Substitutions in a minibinder against an AMIN domain-containing protein

The target was an AMIN domain-containing protein from Novosphingobium sp.

Target sequence: MIFTTALALSSMQVQASAPHADFADQVSGQYRGDVISDSRGSSRSDVLVNVVKAGPNIVKIDASYARIPARTFKLERILATIQNSGGQDLFLYDMNKSPASLTLTIDEVSWSGVRTGASTP

Starting binder: DEEDEESEEEIEEFAEVYEEAFDEFIEEEGPELNKKEIFEKFFEKLDELLDRARADPKKDPSAAEIAYHRMLRKVRKWVQQ

Folding the sequences together gives this model.
Amino acid sequence: MIFTTALALSSMQVQASAPHADFADQVSGQYRGDVISDSRGSSRSDVLVNVVKAGPNIVKIDASYARIPARTFKLERILATIQNSGGQDLFLYDMNKSPASLTLTIDEVSWSGVRTGASTP
Amino acid sequence: DEEDEESEEEIEEFAEVYEEAFDEFIEEEGPELNKKEIFEKFFEKLDELLDRARADPKKDPSAAEIAYHRMLRKVRKWVQQ
């Protein structure tokens, strides 16, 4: 019988006691997805979104589709998601998905996709 | 990818399903949750409903997705009031 498993628990507690993680670092990366509905009611497949750190818990997004304007979001964590903390737009990152999913609603444009890689500086 | 009349009918059918789900969720769980928790927890429920629609070969997944995004936007606005 093996009785030496206590050390793994100590590692998990250390992570919880060091809350310097920045949500911008966690969500930054490239995402590939689709525009579900744009401001003219059209859809578009294979749209890239690049999420880049713009400050502490702040990201900026740039999309390969012109009708998704660049936006900056201040982030907060709510349960298993990281979301924008205010405003009419939606930045919704779901960390329970593999790969992680991102949902954007900016003005009247809806886009959803999944993480494909780290952000390009 | 353009709207047609048949797609709009199916979108409205899903919208009714999602709105009923929200009403039930609010009645059953809403009194115990603040607005941010309502949004996140209902998002999880709405996501499950979309997954079921995507898995059903008799349903149009594009219509389900459009209705999903519309409902998510409605709930987000509701919780921010």
């Amino acid at each position: 019988m093996i009785f030496t498993t206590a050390l793994a628990l100590s590692s998990m507690q250390v992570q919880a006691s060091a809350p310097h993680a920045d949500f911008a670092d966690q969500v930054s990366g490239q995402y590939r997805g689709d525009v579900i509905s744009d401001s003219r009611g059209s859809s578009r497949s294979d749209v890239l979104v690049n999420v880049v750190k713009a400050g502490p818990n702040i990201v900026k997004i740039d999309a390969s589709y012109a009708r998704i304007p660049a936006r900056t979001f201040k982030l907060e964590r709510i349960l298993a998601t990281i979301q924008n903390s205010g405003g009419q737009d939606l930045f919704l990152y779901d960390m329970n998905k593999s790969p992680a999913s991102l949902t954007l609603t900016i003005d009247e444009v809806s886009w959803s996709g999944v993480r494909t890689g780290a952000s390009t500086p | 990818d353009e709207e047609d009349e048949e797609s709009e009918e199916e979108i409205e059918e899903f919208a009714e399903v999602y709105e009923e789900a929200f009403d039930e969720f609010i009645e059953e769980e809403g009194p115990e949750l603040n607005k941010k928790e309502i949004f996140e927890k209902f998002f999880e429920k709405l996501d499950e409903l979309l997954d079921r629609a995507r898995a059903d070969p008799k349903k149009d997944p594009s219509a389900a997705e459009i209705a999903y995004h519309r409902m998510l936007r409605k709930v987000r606005k509701w919780v921010q009031q």

All structures and binding outcomes here were predicted by computation, not measured.

The first candidate carried L72S in the binder's third helix, where leucine grazed target Leu92 and Thr103. Against the starting design, it likely lost heavily on binding. No reliable pose emerged, suggesting that this hydrophobic side chain mattered more than its light contacts implied.

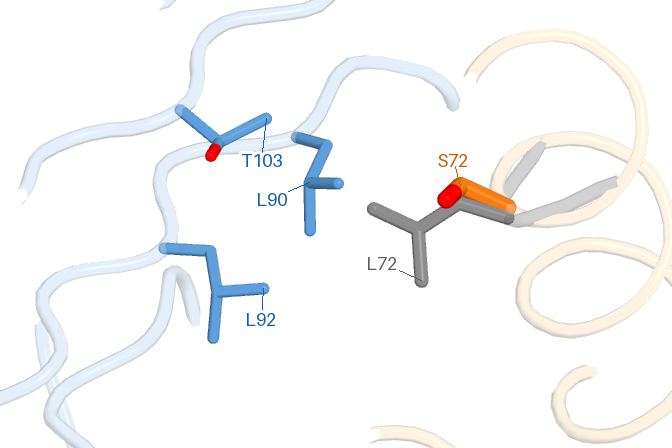
L72S overlaid on the earlier pose near target Leu90, Leu92 and Thr103, with the old side chain gray, the new orange and target residues blue. These views use one predicted model apiece and draw its polar contacts as dashes; only those that persist from model to model count as bonds in the text.

F39L replaced a second-helix phenylalanine that rested on target Gln83 and Leu90. Benchmarked against the starting design, it ranked lower for predicted binding. Its placement was uncertain; perhaps leucine could not fill the ring's space.

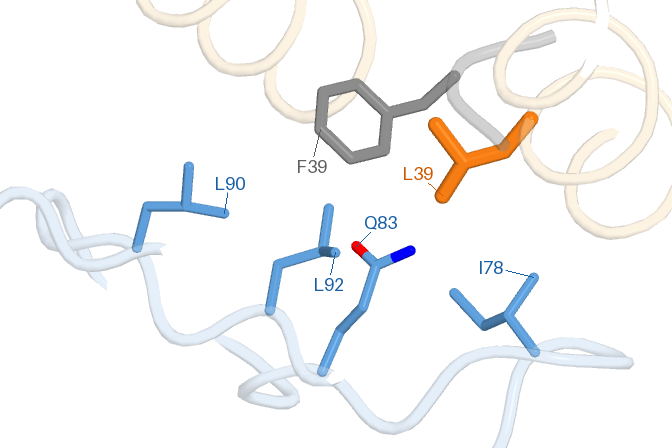
F39L near target Ile78, Gln83, Leu90 and Leu92.

R76H and Q80H came together in the third helix. Binder Arg76 had hydrogen-bonded to target Gln83 and Asn84 and lain against Leu90, while binder Gln80 bonded to the target's Gly87 backbone. Predicted affinity rose sharply, making this the current lead. The pose shifted: His76 nestled against all of arginine's partners and bonded to Asn84's side chain and backbone, while His80 bonded to target Glu76 and touched Ser85. Binder Arg73 also reached the target's Asp107 backbone. Compact polar rings may suit this patch, though neither substitution could be credited alone.

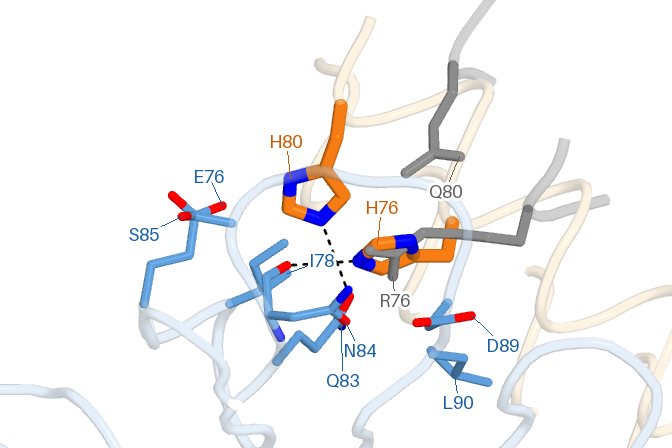
R76H and Q80H near target Glu76, Gln83, Asn84, Ser85 and Leu90.

L72F enlarged the binder leucine, which now sat against target Leu92. The complex was predicted to form far less readily than the current lead's. No dependable pose was found. With serine also unfavorable, the position seemed to need a particular size and shape as well as hydrophobicity.

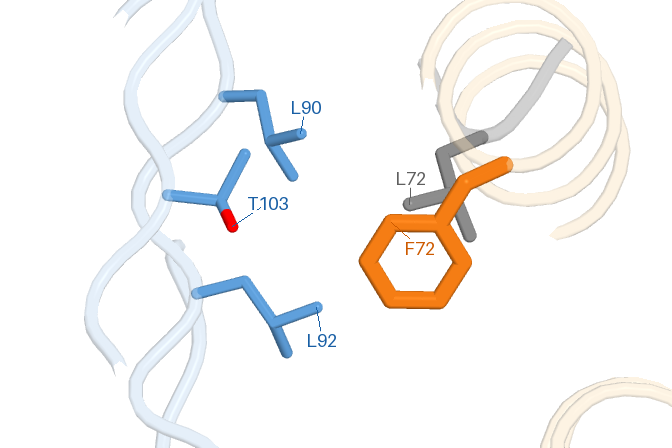
L72F near target Leu90, Leu92 and Thr103.

E65L removed a charge from the third helix, where glutamate leaned on target Ile36. This candidate was expected to bind less tightly than the current lead. Leucine kept the same contact, so the contacts did not explain the loss.

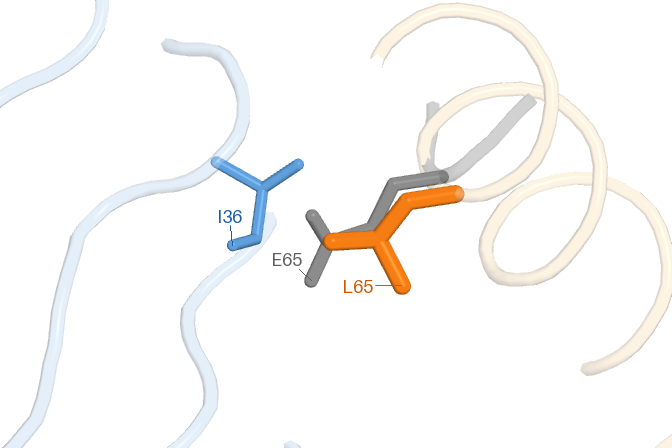
E65L beside target Ile36.

E40Q neutralized a second-helix glutamate that touched target Leu79 and hydrogen-bonded to the Ala80 backbone. Predicted binding improved, and the candidate became the current lead. Glutamine kept both interactions, possibly at a lower cost, since a neutral amide sheds water more easily than a carboxylate.

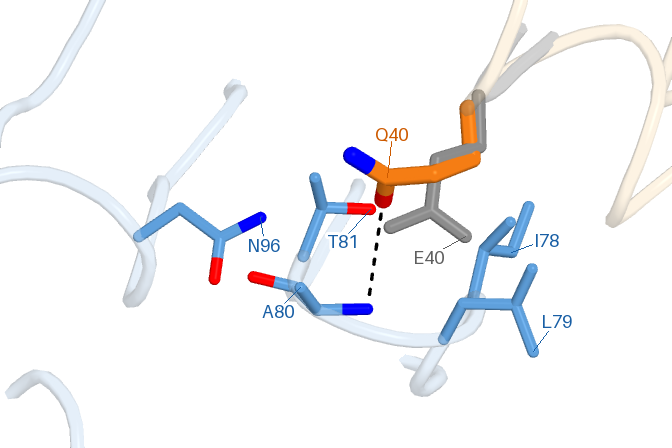
E40Q near target Ile78, Leu79, Ala80 and Thr81.

The next candidate combined E3A, K36A and F43Y. Binder Glu3, in the first helix, had no stable contact; in the second, Lys36 touched target Ile78, and Phe43 covered target Thr81, Leu92 and Asp94. It likely won on binding and took over as the current lead. Ala3 made no lasting contact, Ala36 met target Leu79, and Tyr43 kept the ring's packing while adding a hydrogen bond to Asp94. Binder Asp47 no longer sat near that like-charged aspartate, although Gln40 lost its backbone bond and His80 some packing on target Glu76. The new hydroxyl plausibly helped, but its effect was not isolated.

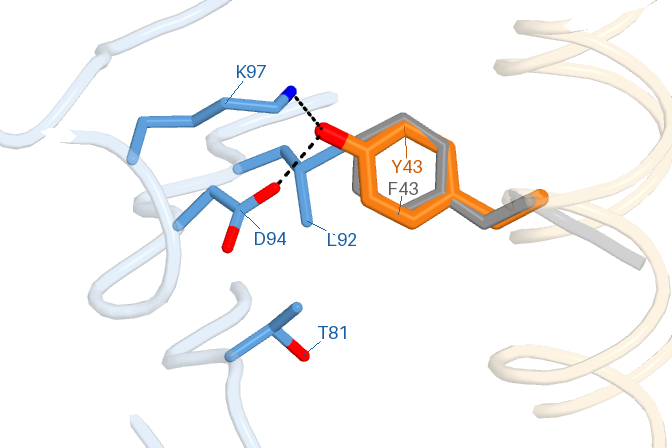
F43Y near target Thr81, Leu92, Asp94 and Lys97.

S7F and I66R changed a first-helix serine with no steady contact and a third-helix isoleucine lying on target Ser37. Against the current lead, the pair ranked far lower for predicted binding. Phe7 found no partner, and Arg66 only brushed target Ile36. Other contacts rearranged, with binder Arg73 leaving target Asp89 and binder Lys77 losing its bond to target Gln88. A long, charged side chain may have fitted poorly at 66, though Phe7 could also have contributed.

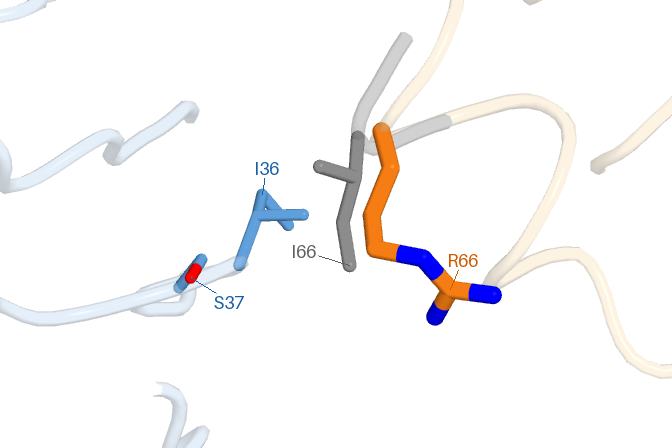
I66R near target Ile36 and Ser37.

E10Q altered a first-helix glutamate that made no persistent contact. Computed affinity held about steady, and the current lead stayed. Glutamine was equally uninvolved, so this charge appeared to matter little.

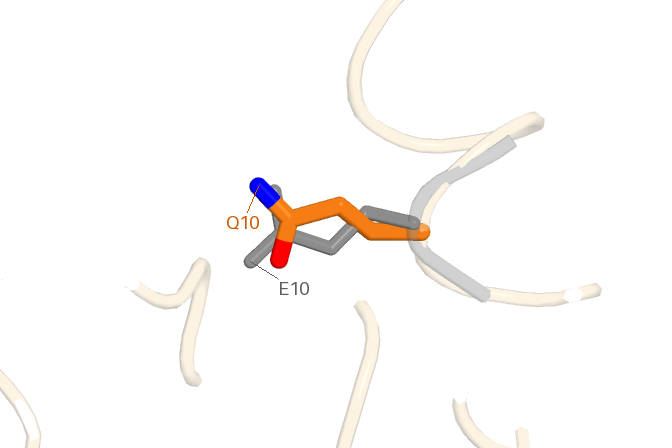
E10Q, with no target residue close enough to draw.

S62E and E65K both fell in the third helix, where Ser62 lacked a steady partner and Glu65 touched target Ile36. The complex was predicted to form much less readily. Lys65 kept Ile36 and gained a salt bridge to target Asp34, while Glu62 skimmed target Ser43. However, the pose moved: binder Arg70 bonded to the target's Asp38 backbone, Ile66 left target Ser37, and Arg73 lost target Asp89 and Asp107. The new interactions apparently did not repay those losses.

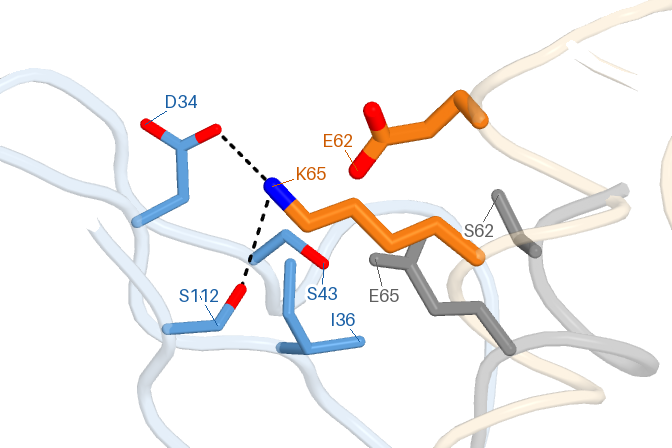
E65K and S62E near target Asp34, Ile36 and Ser43.

S62E was then paired with Y68F, also in the third helix; neither original residue consistently touched the target. This candidate was expected to bind far less tightly than the current lead. Glu62 grazed target Gly41 and Ser43, and Phe68 made no stable contact. The links from binder Arg73 to target Asp89 and from binder Lys77 to target Gln88 disappeared. Glu62 became a suspect, but had not been tested alone.

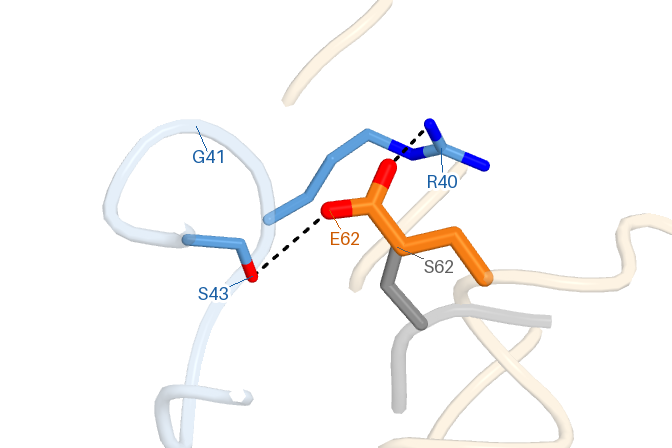
S62E near target Arg40, Gly41 and Ser43.

H76N replaced the binder histidine that lay against target Gln83, Asn84 and Leu90 and hydrogen-bonded to Asn84. Predicted binding weakened greatly. Asparagine retained a bond to Asn84 and contact with Leu90, but lost the backbone bond and the packing on Gln83 and Asn84; binder Arg73 also left target Asp89. Histidine's ring probably supplied a fit that polarity alone could not.

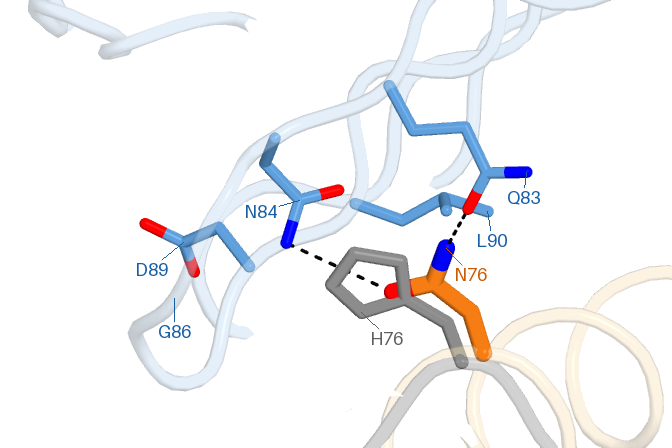
H76N near target Gln83, Asn84 and Leu90.

F39L returned alongside H69Y. Binder Phe39 now rested on target Gln83 and Leu92, and His69, in the third helix, on target Ile36 and Ser110. The pair likely lost to the current lead by a wide margin. Tyr69 added contact with target Thr103 and a hydrogen bond to Ser112, but Leu39 moved to target Ile78, and binder Tyr43 lost target Asp94. Given its earlier result, F39L may have been responsible, leaving tyrosine's own effect unknown.

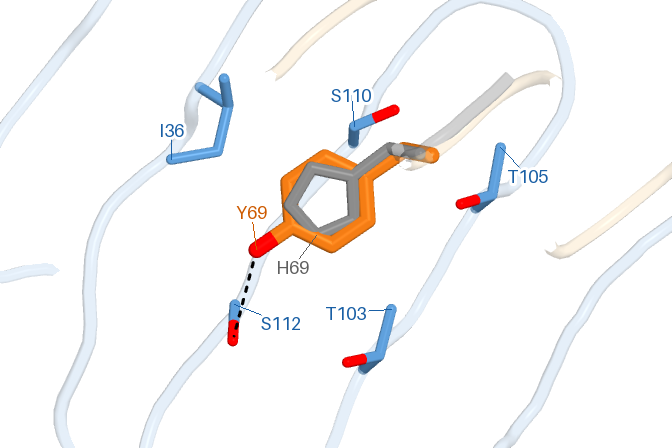
H69Y near target Ile36, Thr103, Ser110 and Ser112.

Y43I removed the binder ring that covered target Thr81, Leu92 and Asp94 and bonded to the last. It ranked far below the current lead for predicted binding. Isoleucine scarcely reached Asp94, presumably being too short to span this stretch of strands and having no hydroxyl to offer.

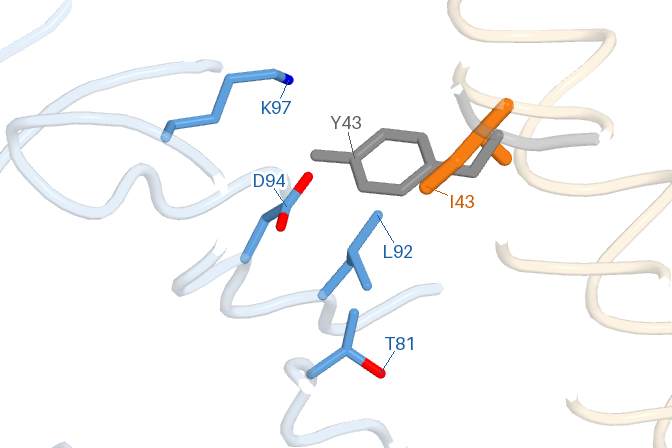
Y43I near target Thr81, Leu92 and Asp94.

Q40I and K77E changed the binder glutamine touching target Leu79 and the third-helix lysine bonded to target Gln88. Predicted affinity was about unchanged, and neither was carried forward. Ile40 spread across target Ile78, Leu79 and Thr81, while Glu77 touched Gln88 without the bond, and binder Ala36 left Leu79. Gains and losses may have cancelled.

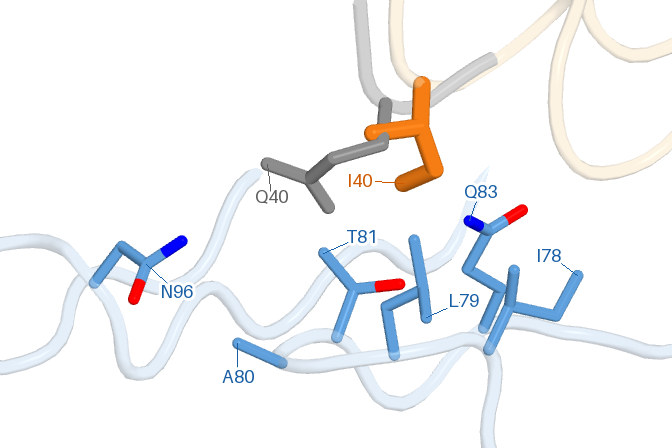
Q40I near target Ile78, Leu79 and Thr81.

Another candidate joined S62E, I66R and R73K. Binder Ser62 had no regular partner, Ile66 touched target Ser37, and Arg73 lay on target Asp89 and Thr105 while bonding to the Asp107 backbone. The complex was predicted to form less readily. Glu62 brushed Ser43 on the target, Arg66 kept Ser37, and Lys73 kept everything except Asp89. Binder His80 regained packing on target Glu76, while Ala36 lost target Leu79. The loss could not be assigned to any one substitution.

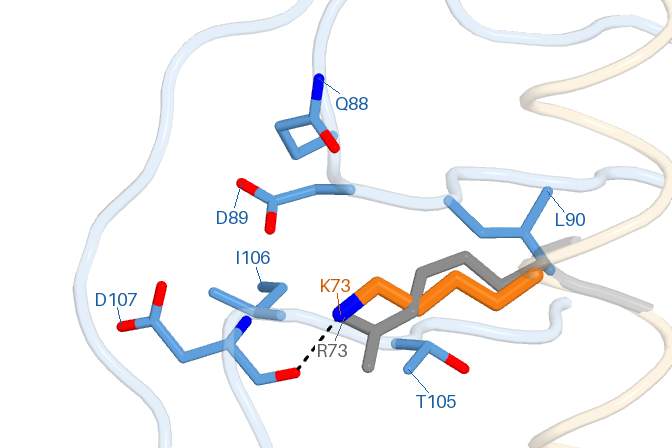
R73K near target Asp89, Thr105 and Asp107.

L72V shortened the binder leucine that touched target Leu92. This candidate was expected to bind less tightly than the current lead. Valine met target Leu90 instead, as did binder Arg73, and binder Asp47 again approached the like-charged target Asp94. Leucine's reach and shape seemed to fit better than any smaller or larger replacement tried.

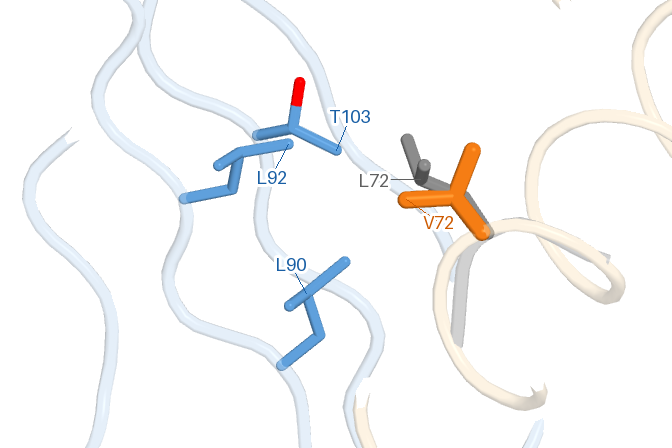
L72V near target Leu90, Leu92 and Thr103.

The best design overall carried E3A, K36A, E40Q, F43Y, R76H and Q80H. It ranked far above the start for predicted binding, with a confidently modelled interface.

Final binder: DEADEESEEEIEEFAEVYEEAFDEFIEEEGPELNKAEIFQKFYEKLDELLDRARADPKKDPSAAEIAYHRMLRKVHKWVHQ

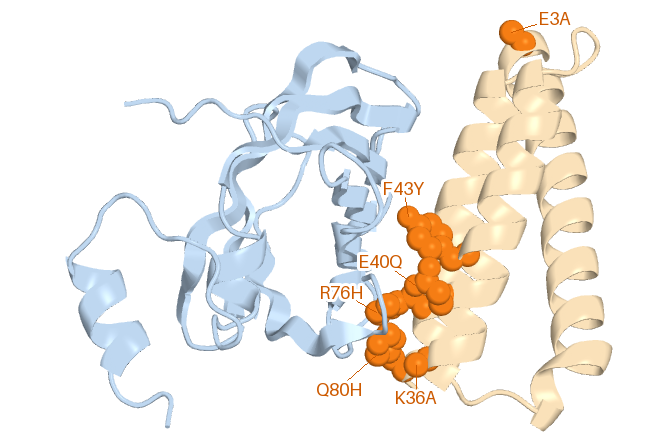
The final complex, with the target pale blue, the binder pale orange and side chains that differ from the start as orange spheres.

For this target, the predictions favor an interface carried by the binder's second and third helices, with Phe39, Tyr43 and Leu72 gathered around target Leu92. They favor aromatic rings at 39 and 43, the latter perhaps helped by a hydroxyl for target Asp94, and leucine at 72. Histidine suits 76, where it packs and hydrogen-bonds at target Asn84, and it arrived with His80, which reaches target Glu76. A neutral side chain is preferred at 40, beside target Leu79. Around these, the favored design keeps Asp47 paired with target Lys97, Glu65 and His69 on target Ile36, Ile66 on target Ser37, and Arg73 by target Asp89 and Asp107.

The predictions argue against shrinking 39, 43 or 76, resizing 72, or placing leucine at 65. Glu62, Lys65 and Arg66 also warrant caution, though they appeared only in combinations. An added salt bridge or hydrogen bond did not bring better predicted binding when established contacts were given up alongside it.